Student: The target is a peptidase S26 domain-containing protein from Alphaproteobacteria: MAWKVFRISGSSMYPTVNDGDFILAKNYKTTPTQGSVAVIQHPSLGVLIKRITSTSKPQTFVTRGDNNISLDSSTVGLVSDKEIKYQAIWRLSPQGISKLQIC

The starting nanobody is: QVQLVESGGGLVQAGGSLRLSCGASGTINEIVMMGWYRQASGKQRELVASILDEDNTMYADSVKGRFTISRDNAKNTVYLQMNSLKPEDTAVYYCKAVELIGDDLIQYWGQGTQVTVSS

Predicted starting complex, target first:
């Protein structure tokens, strides 16, 4: 199982990650985890990093940033487990290394 | 287990240059990041630069354009080229390495090397 590195751009996940941080991410073992930070291959917006929340529909998720000024699901739309590629697990920042929490 | 050995520190006049080196040794799996932090007397330790690979580097704003971090993965060695040095760059410089073992990240620190920039 290979780890992937992604550089964070923008503020939608502030304060969980900041612009310019790196994350280490790897494939979900099974169904994407409720409340995890996900790397999403969006069909029109490209690669996004967002927190995911399950819905009443199987294998369908809404996305959100971690602050009140981020894009919401109405802008990004619903995503499926097909677009959800990796779970972000480690944050690498100037202050150090921390594990991303599942909320 | 990983041990970090720093070299290249010393005394230099303002405007001068130094190159720091840090080699990792011991039983090494995968070092995913190396970097340099510094601590001036009475100050908190701060990031100077870190590197995952040639395309993924991080610099403190105060050193951008003057310092260059590079890494030799075959030797598990990180370098910091410090140009246009200023008295405020005076600090103990610490090497840091981050090793990936399974799903865990392990952090290692060197003992530090003194850099002193005189006016």
């Amino acid at each position: 199982m290979a780890w992937k590195v992604f550089r964070i751009s923008g503020s939608s996940m502030y304060p969980t990650v900041n612009d310019g941080d790196f994350i280490l991410a790897k494939n979900y073992k099974t169904t994407p985890t409720q409340g995890s930070v996900a790397v999403i291959q969006h069909p029109s917006l490209g690669v996004l990093i967002k927190r995911i929340t399950s819905t009443s529909k199987p294998q369908t998720f809404v996305t959100r940033g971690d602050n009140n000024i981020s894009l919401d699901s109405s802008t990004v739309g619903l995503v499926s487990d097909k677009e959800i590629k990796y779970q972000a697990i480690w944050r690498l920042s100037p202050q150090g290394i921390s594990k991303l929490q599942i909320c | 287990q990983v041990q970090l050995v720093e070299s290249g520190g010393g005394l230099v006049q303002a405007g001068g240059s130094l190159r720091l080196s840090c080699g990792a040794s011991g039983t090494i799996n995968e070092i995913v990041m190396m970097g340099w932090y510094r601590q001036a007397s009475g100050k908190q330790r701060e990031l100077v630069a870190s590197i995952l690979d040639e395309d993924n580097t991080m610099y403190a704003d105060s050193v951008k354009g003057r310092f260059t971090i590079s890494r030799d993965n075959a030797k598990n060695t990180v370098y910091l080229q410090m140009n246009s040095l200023k008295p405020e760059d005076t600090a103990v410089y610490y090497c840091k390495a981050v090793e990936l073992i399974g799903d865990d990240l392990i952090q290692y620190w060197g003992q530090g090397t003194q850099v002193t920039v005189s006016s």

Every verdict on binding comes from a modelled interface, so structures and outcomes alike are computed rather than measured.

The first trial swaps L to V at position 100 in CDR3, numbering straight along the chain. What happens?

Tutor: It is a predicted loss. L100 rests against the target's W3, and with valine the complex cannot be modelled confidently. The shorter side chain may suit that tryptophan less well. The starting design remains the incumbent.

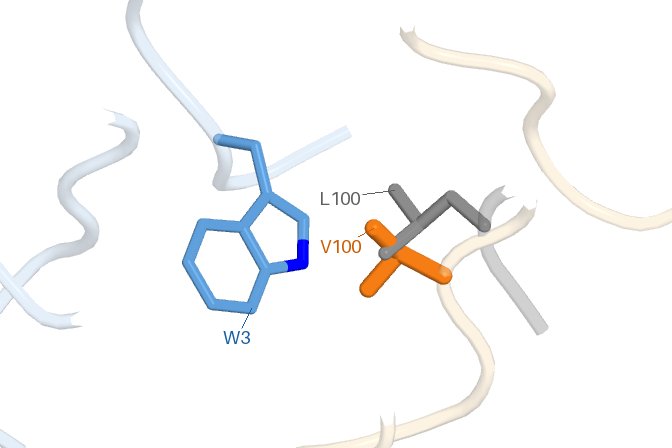
L to V at position 100 beside the target's W3, with the old side chain gray, the new one orange and target residues blue. Dashes in these pictures mark polar contacts in a single prediction; a bond that most other predictions lack is treated as absent in the text.

Student: What about D to G at position 103, in the same loop?

Tutor: That gives a much poorer predicted binder. D103 touches the target's W3, forms a salt bridge with its K26 and makes a backbone hydrogen bond to its W90. Glycine leaves no reliable pose to inspect, but losing the side chain and loosening the loop could both matter.

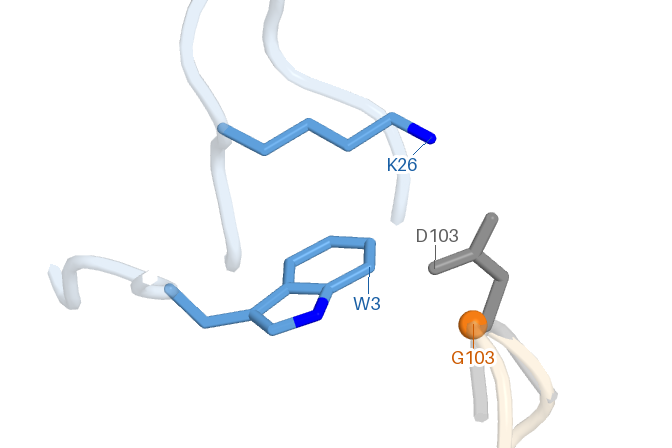
D to G at position 103, with the target's W3 and K26.

Student: And D to L at position 53, in CDR2?

Tutor: A predicted gain, making this the incumbent. Aspartate has no consistent partner, whereas leucine meets the target's V5, plausibly a good hydrophobic match. The binder's L52 also reaches the target's L92. Meanwhile, binder residues M33 and L105 lose contact with the target's L92 and I97 respectively, and T57 loses its backbone hydrogen bond to the target's R7.

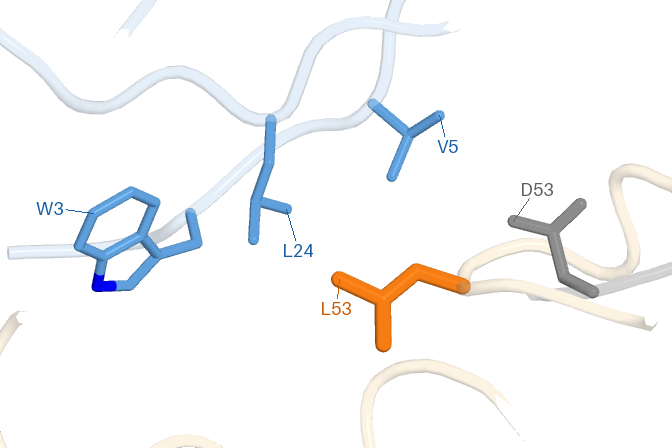
D to L at position 53, with the old binder overlaid on the new pose and the target's W3, V5 and L24.

Student: How does G to P at position 102 fare?

Tutor: It is a poorer predicted binder. Glycine only grazes the target's W3, and proline has no lasting contact. Nearby, the binder's D103 loses the target's W3 and W90, and L105 loses the target's L24. Proline's rigid backbone may reshape CDR3.

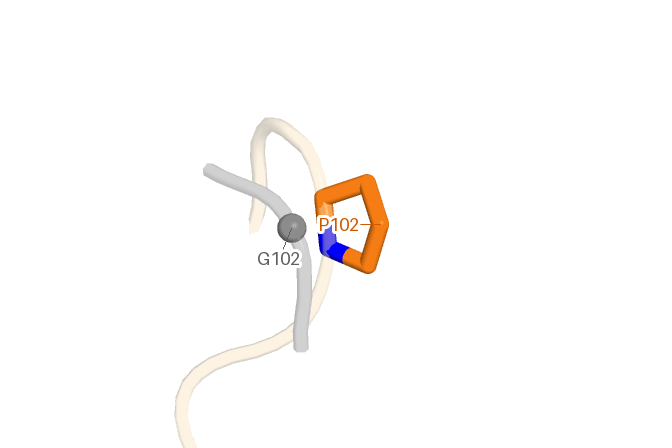
G to P at position 102, with no target residue close enough to draw.

Student: In CDR1, what does V to M at position 32 do?

Tutor: It brings a predicted loss. Methionine keeps valine's contact with the target's L24 and adds W3. However, the binder's D103 loses the target's W3 and W90, while L105 trades the target's L24 for I97. The longer side chain may crowd CDR3.

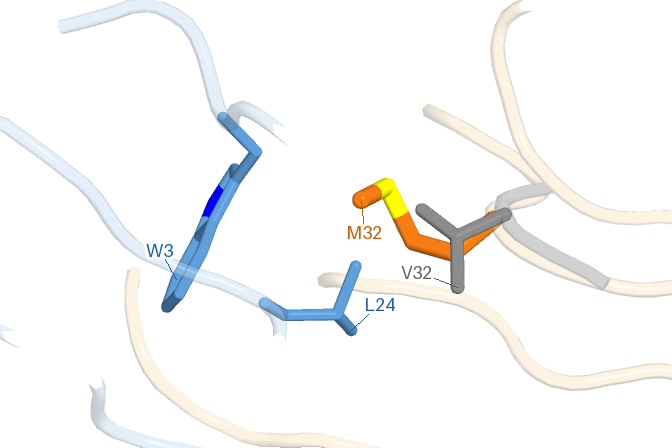
V to M at position 32, with the target's W3 and L24.

Student: Next is Q to I at position 107, in CDR3.

Tutor: Predicted binding is about the same, so the incumbent stays. Both residues merely brush the target's I97, perhaps too lightly for extra hydrophobicity to count. The binder's L105 loses the target's L24, with no evident net cost.

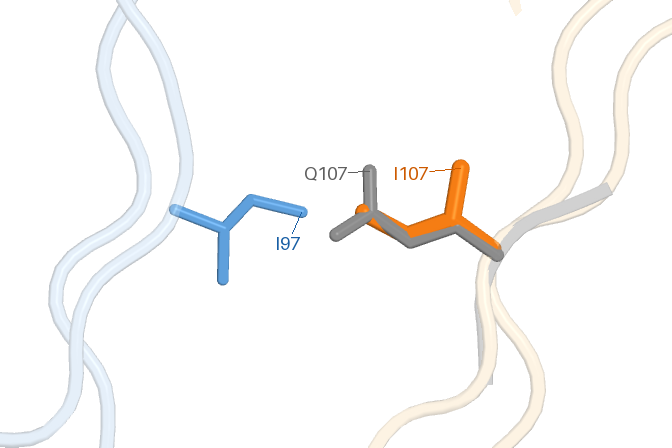
Q to I at position 107, with the target's I97.

Student: What comes of D to S at position 103?

Tutor: There is little predicted change, and aspartate stays. Serine preserves the contacts with the target's W3 and W90, and replaces the salt bridge to K26 with a hydrogen bond. Set beside glycine, this suggests that a small polar side chain suffices even without a charge.

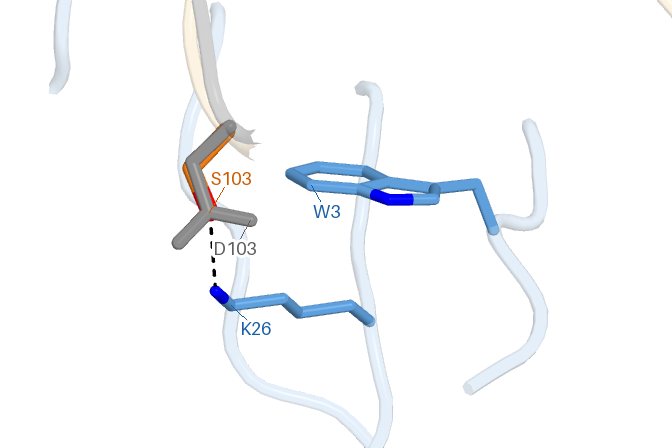
D to S at position 103, with the target's W3 and K26.

Student: And L to M at position 52, in CDR2?

Tutor: This is a better predicted binder and becomes the incumbent. Methionine retains leucine's contacts with the target's F22 and L92 and also reaches V5, so its flexible chain may fit this hydrophobic patch better. The binder's D103 now also packs against the target's K26, and Q107 against the target's I97.

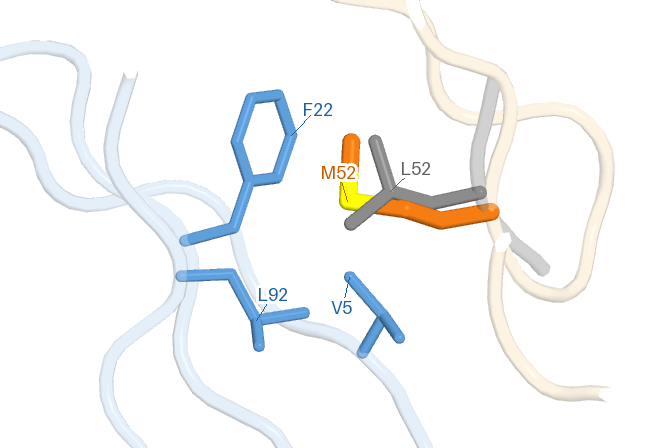
L to M at position 52, with the target's V5, F22 and L92.

Student: What about M to E at position 33, in CDR1?

Tutor: The result is a predicted gain, and the swap joins the incumbent. Methionine skims the target's I97, and glutamate skims L92 and I97, which hardly explains it. The benefit may be indirect: the binder's framework Y37 gains a hydrogen bond to the backbone of the target's P94, and L105 settles against the target's I97.

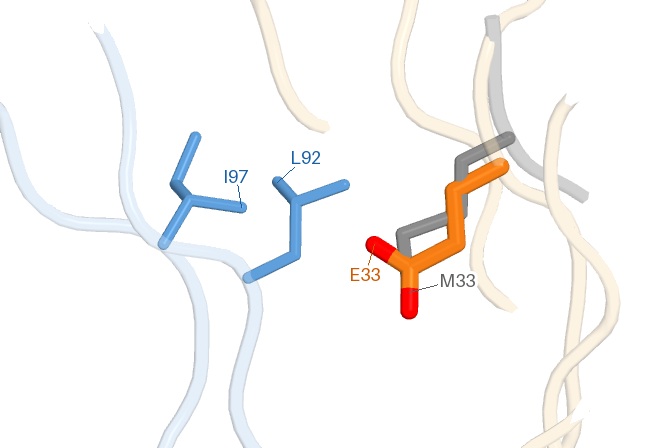
M to E at position 33, with the target's L92 and I97.

Student: How about L to Q at position 100?

Tutor: The predicted loss is large. Glutamine still lies against the target's W3 and even hydrogen bonds to it. Yet the binder's Y37 loses its bond to the target's P94, and D103 loses the target's W3 and W90. Leucine's nonpolar shape may seat the loop better.

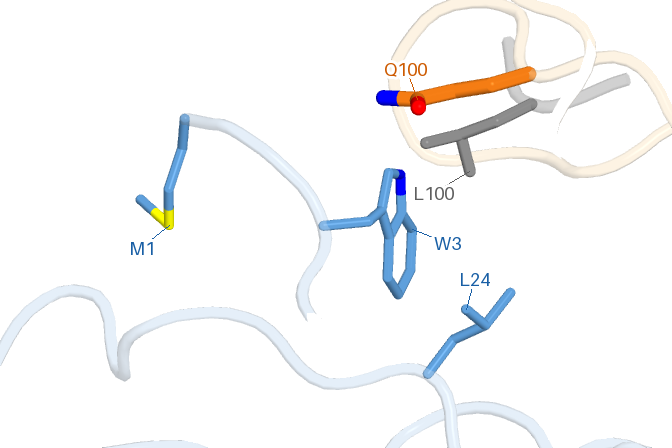
L to Q at position 100, with the target's M1, W3 and L24.

Student: And L to V at position 100, on this incumbent?

Tutor: Again it is a poorer predicted binder. Valine touches the target's W3, but the binder's Y37 and D103 lose the same contacts as with glutamine. Hydrophobicity alone seems insufficient, so leucine's length and branching probably matter too.

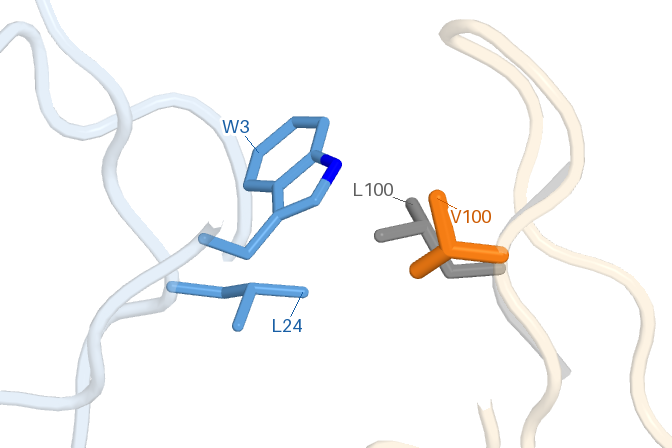
L to V at position 100, with the target's W3 and L24.

Student: What follows from M to I at position 58, in CDR2?

Tutor: A large predicted loss follows. Methionine spans the target's F22, S93 and P94, while isoleucine keeps only F22. The binder's Y37 also loses its bond to that P94. A shorter, branched chain apparently cannot bridge the target's strand and loop.

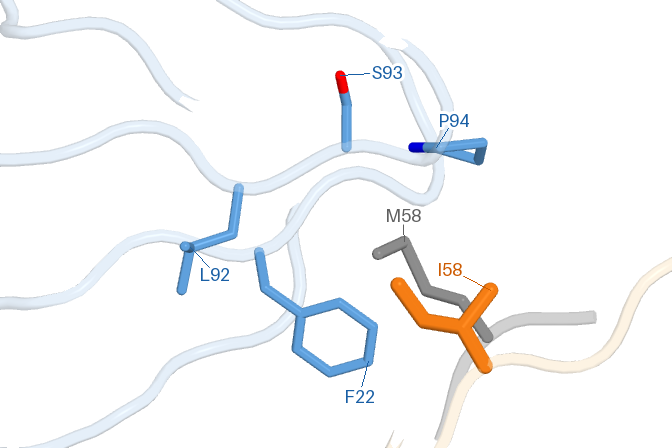
M to I at position 58, with the target's F22, L92, S93 and P94.

Student: What does G to P at position 102 do now?

Tutor: It makes a far poorer predicted binder. Glycine's faint touch on the target's W3 disappears. The binder's D103 loses that W3 and its salt bridge with the target's K26, and Y37 loses its bond to the target's P94. A distorted loop is again plausible.

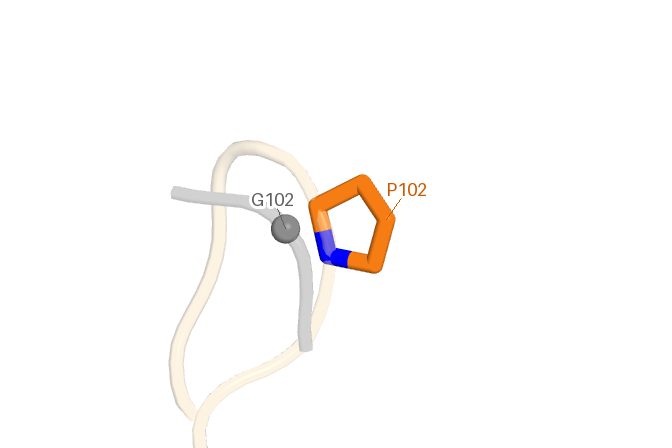
G to P at position 102, with no target residue within drawing range.

Student: And D to F at position 104, also in CDR3?

Tutor: That is a large predicted loss. Aspartate is in marginal contact with the target's W90, and phenylalanine finds no steady partner. The binder's D103 loses the target's W3 and W90, and Y37 its bond to the target's P94. The bulky ring may unsettle the loop.

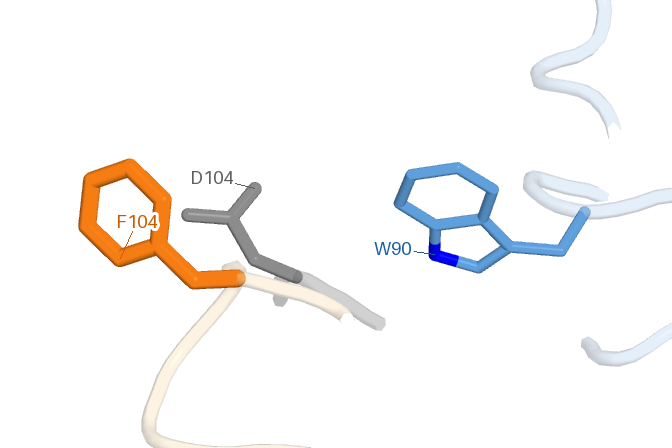
D to F at position 104, with the target's W90.

Student: How does T to L at position 57, in CDR2, compare?

Tutor: Predicted binding holds level, and threonine stays. Either residue only just reaches the target's F22, so a larger hydrophobic group probably has little to bury itself against.

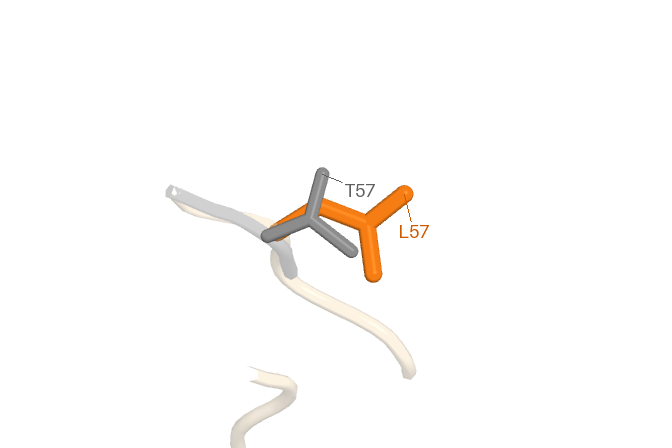
T to L at position 57, with no target residue near enough to show.

Student: What about its neighbor, N to K at position 56?

Tutor: It is essentially a predicted tie, leaving the incumbent in place. Both residues lie against the target's V5 and F22. Lysine adds a hydrogen bond to the V5 backbone, but an extra bond need not bring a net benefit.

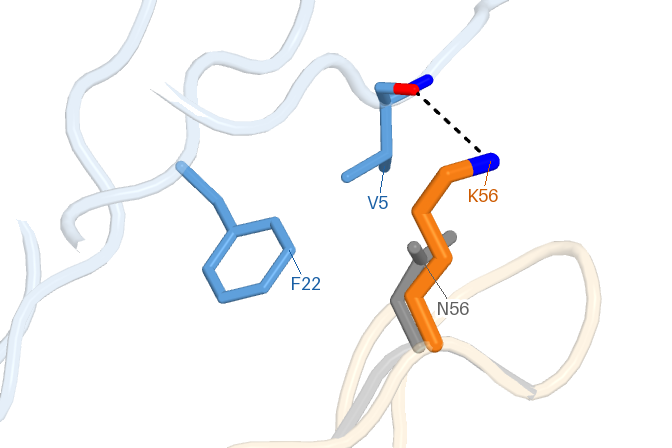
N to K at position 56, with the target's V5 and F22.

Student: And L to G at position 105, in CDR3?

Tutor: This predicted binder is much poorer. Leucine nestles among the target's L24, W90 and I97, whereas glycine scarcely reaches W90, probably leaving a hydrophobic gap. Binder residues E54 and L100 pick up the target's V5 and W90 respectively, but N56, M58 and D103 lose its V5, P94 and W3, in that order.

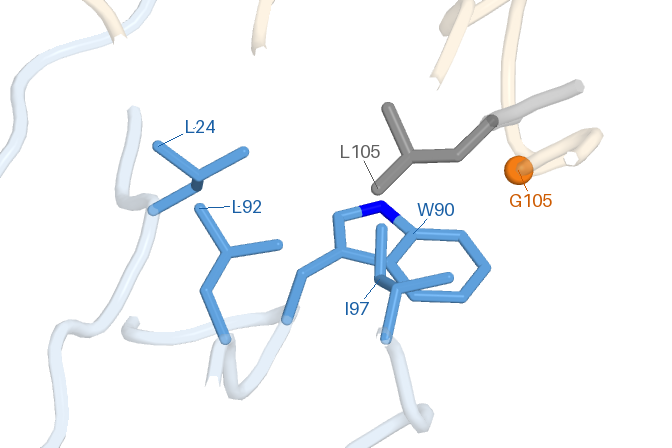
L to G at position 105, with the target's L24, W90, L92 and I97.

Student: What happens with G to L at position 102?

Tutor: It is a predicted loss. Leucine gives up glycine's light touch on the target's W3 and gains nothing, which explains little. Since proline also loses, the loop may need glycine's small size or backbone freedom.

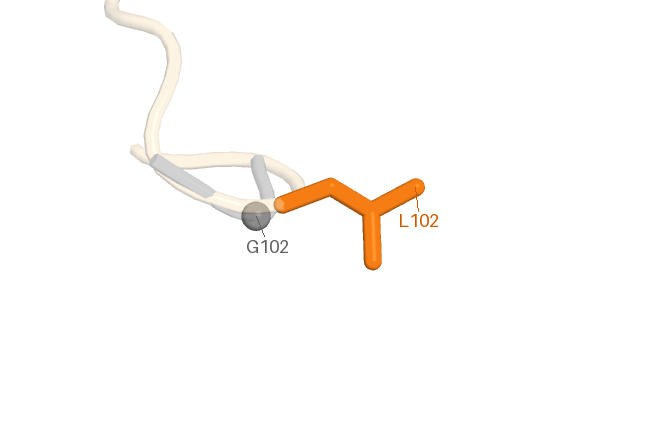
G to L at position 102, with no target residue close enough to appear.

Student: Which design is best overall?

Tutor: The one carrying D to L at position 53, L to M at position 52 and M to E at position 33. It is a far better predicted binder than the start, though its modelled interface is only moderately certain.

Its sequence is: QVQLVESGGGLVQAGGSLRLSCGASGTINEIVEMGWYRQASGKQRELVASIMLEDNTMYADSVKGRFTISRDNAKNTVYLQMNSLKPEDTAVYYCKAVELIGDDLIQYWGQGTQVTVSS

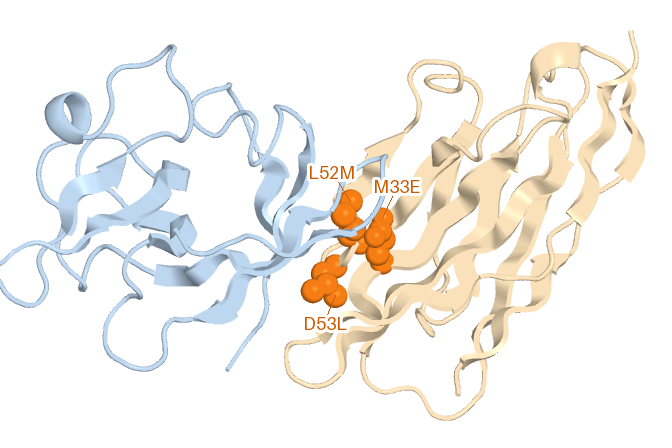
The whole final complex, with the target pale blue, the binder pale orange and side chains that differ from the start as orange spheres.

Student: So what does this target want from a binder?

Tutor: The predictions favor hydrophobic side chains of the right reach. In CDR2, that means methionine at 52 against the target's F22 and L92, leucine at 53 against its V5, and methionine at 58 across its F22, S93 and P94. In CDR3, they favor leucine at 100 on the target's W3 and leucine at 105 among its L24, W90 and I97.

A small polar residue at binder position 103 suits the target's K26. Glutamate is preferred to methionine at 33, perhaps by helping the binder's Y37 bond to the target's P94. Positions 56, 57 and 107 tolerate the swaps tried.

The predictions argue against shortening 58 or 100, putting glutamine at 100 or glycine at 103 or 105, adding bulk at 32 or 104, and replacing the binder's G102. A new contact is a poor bargain when it appears to unseat CDR3.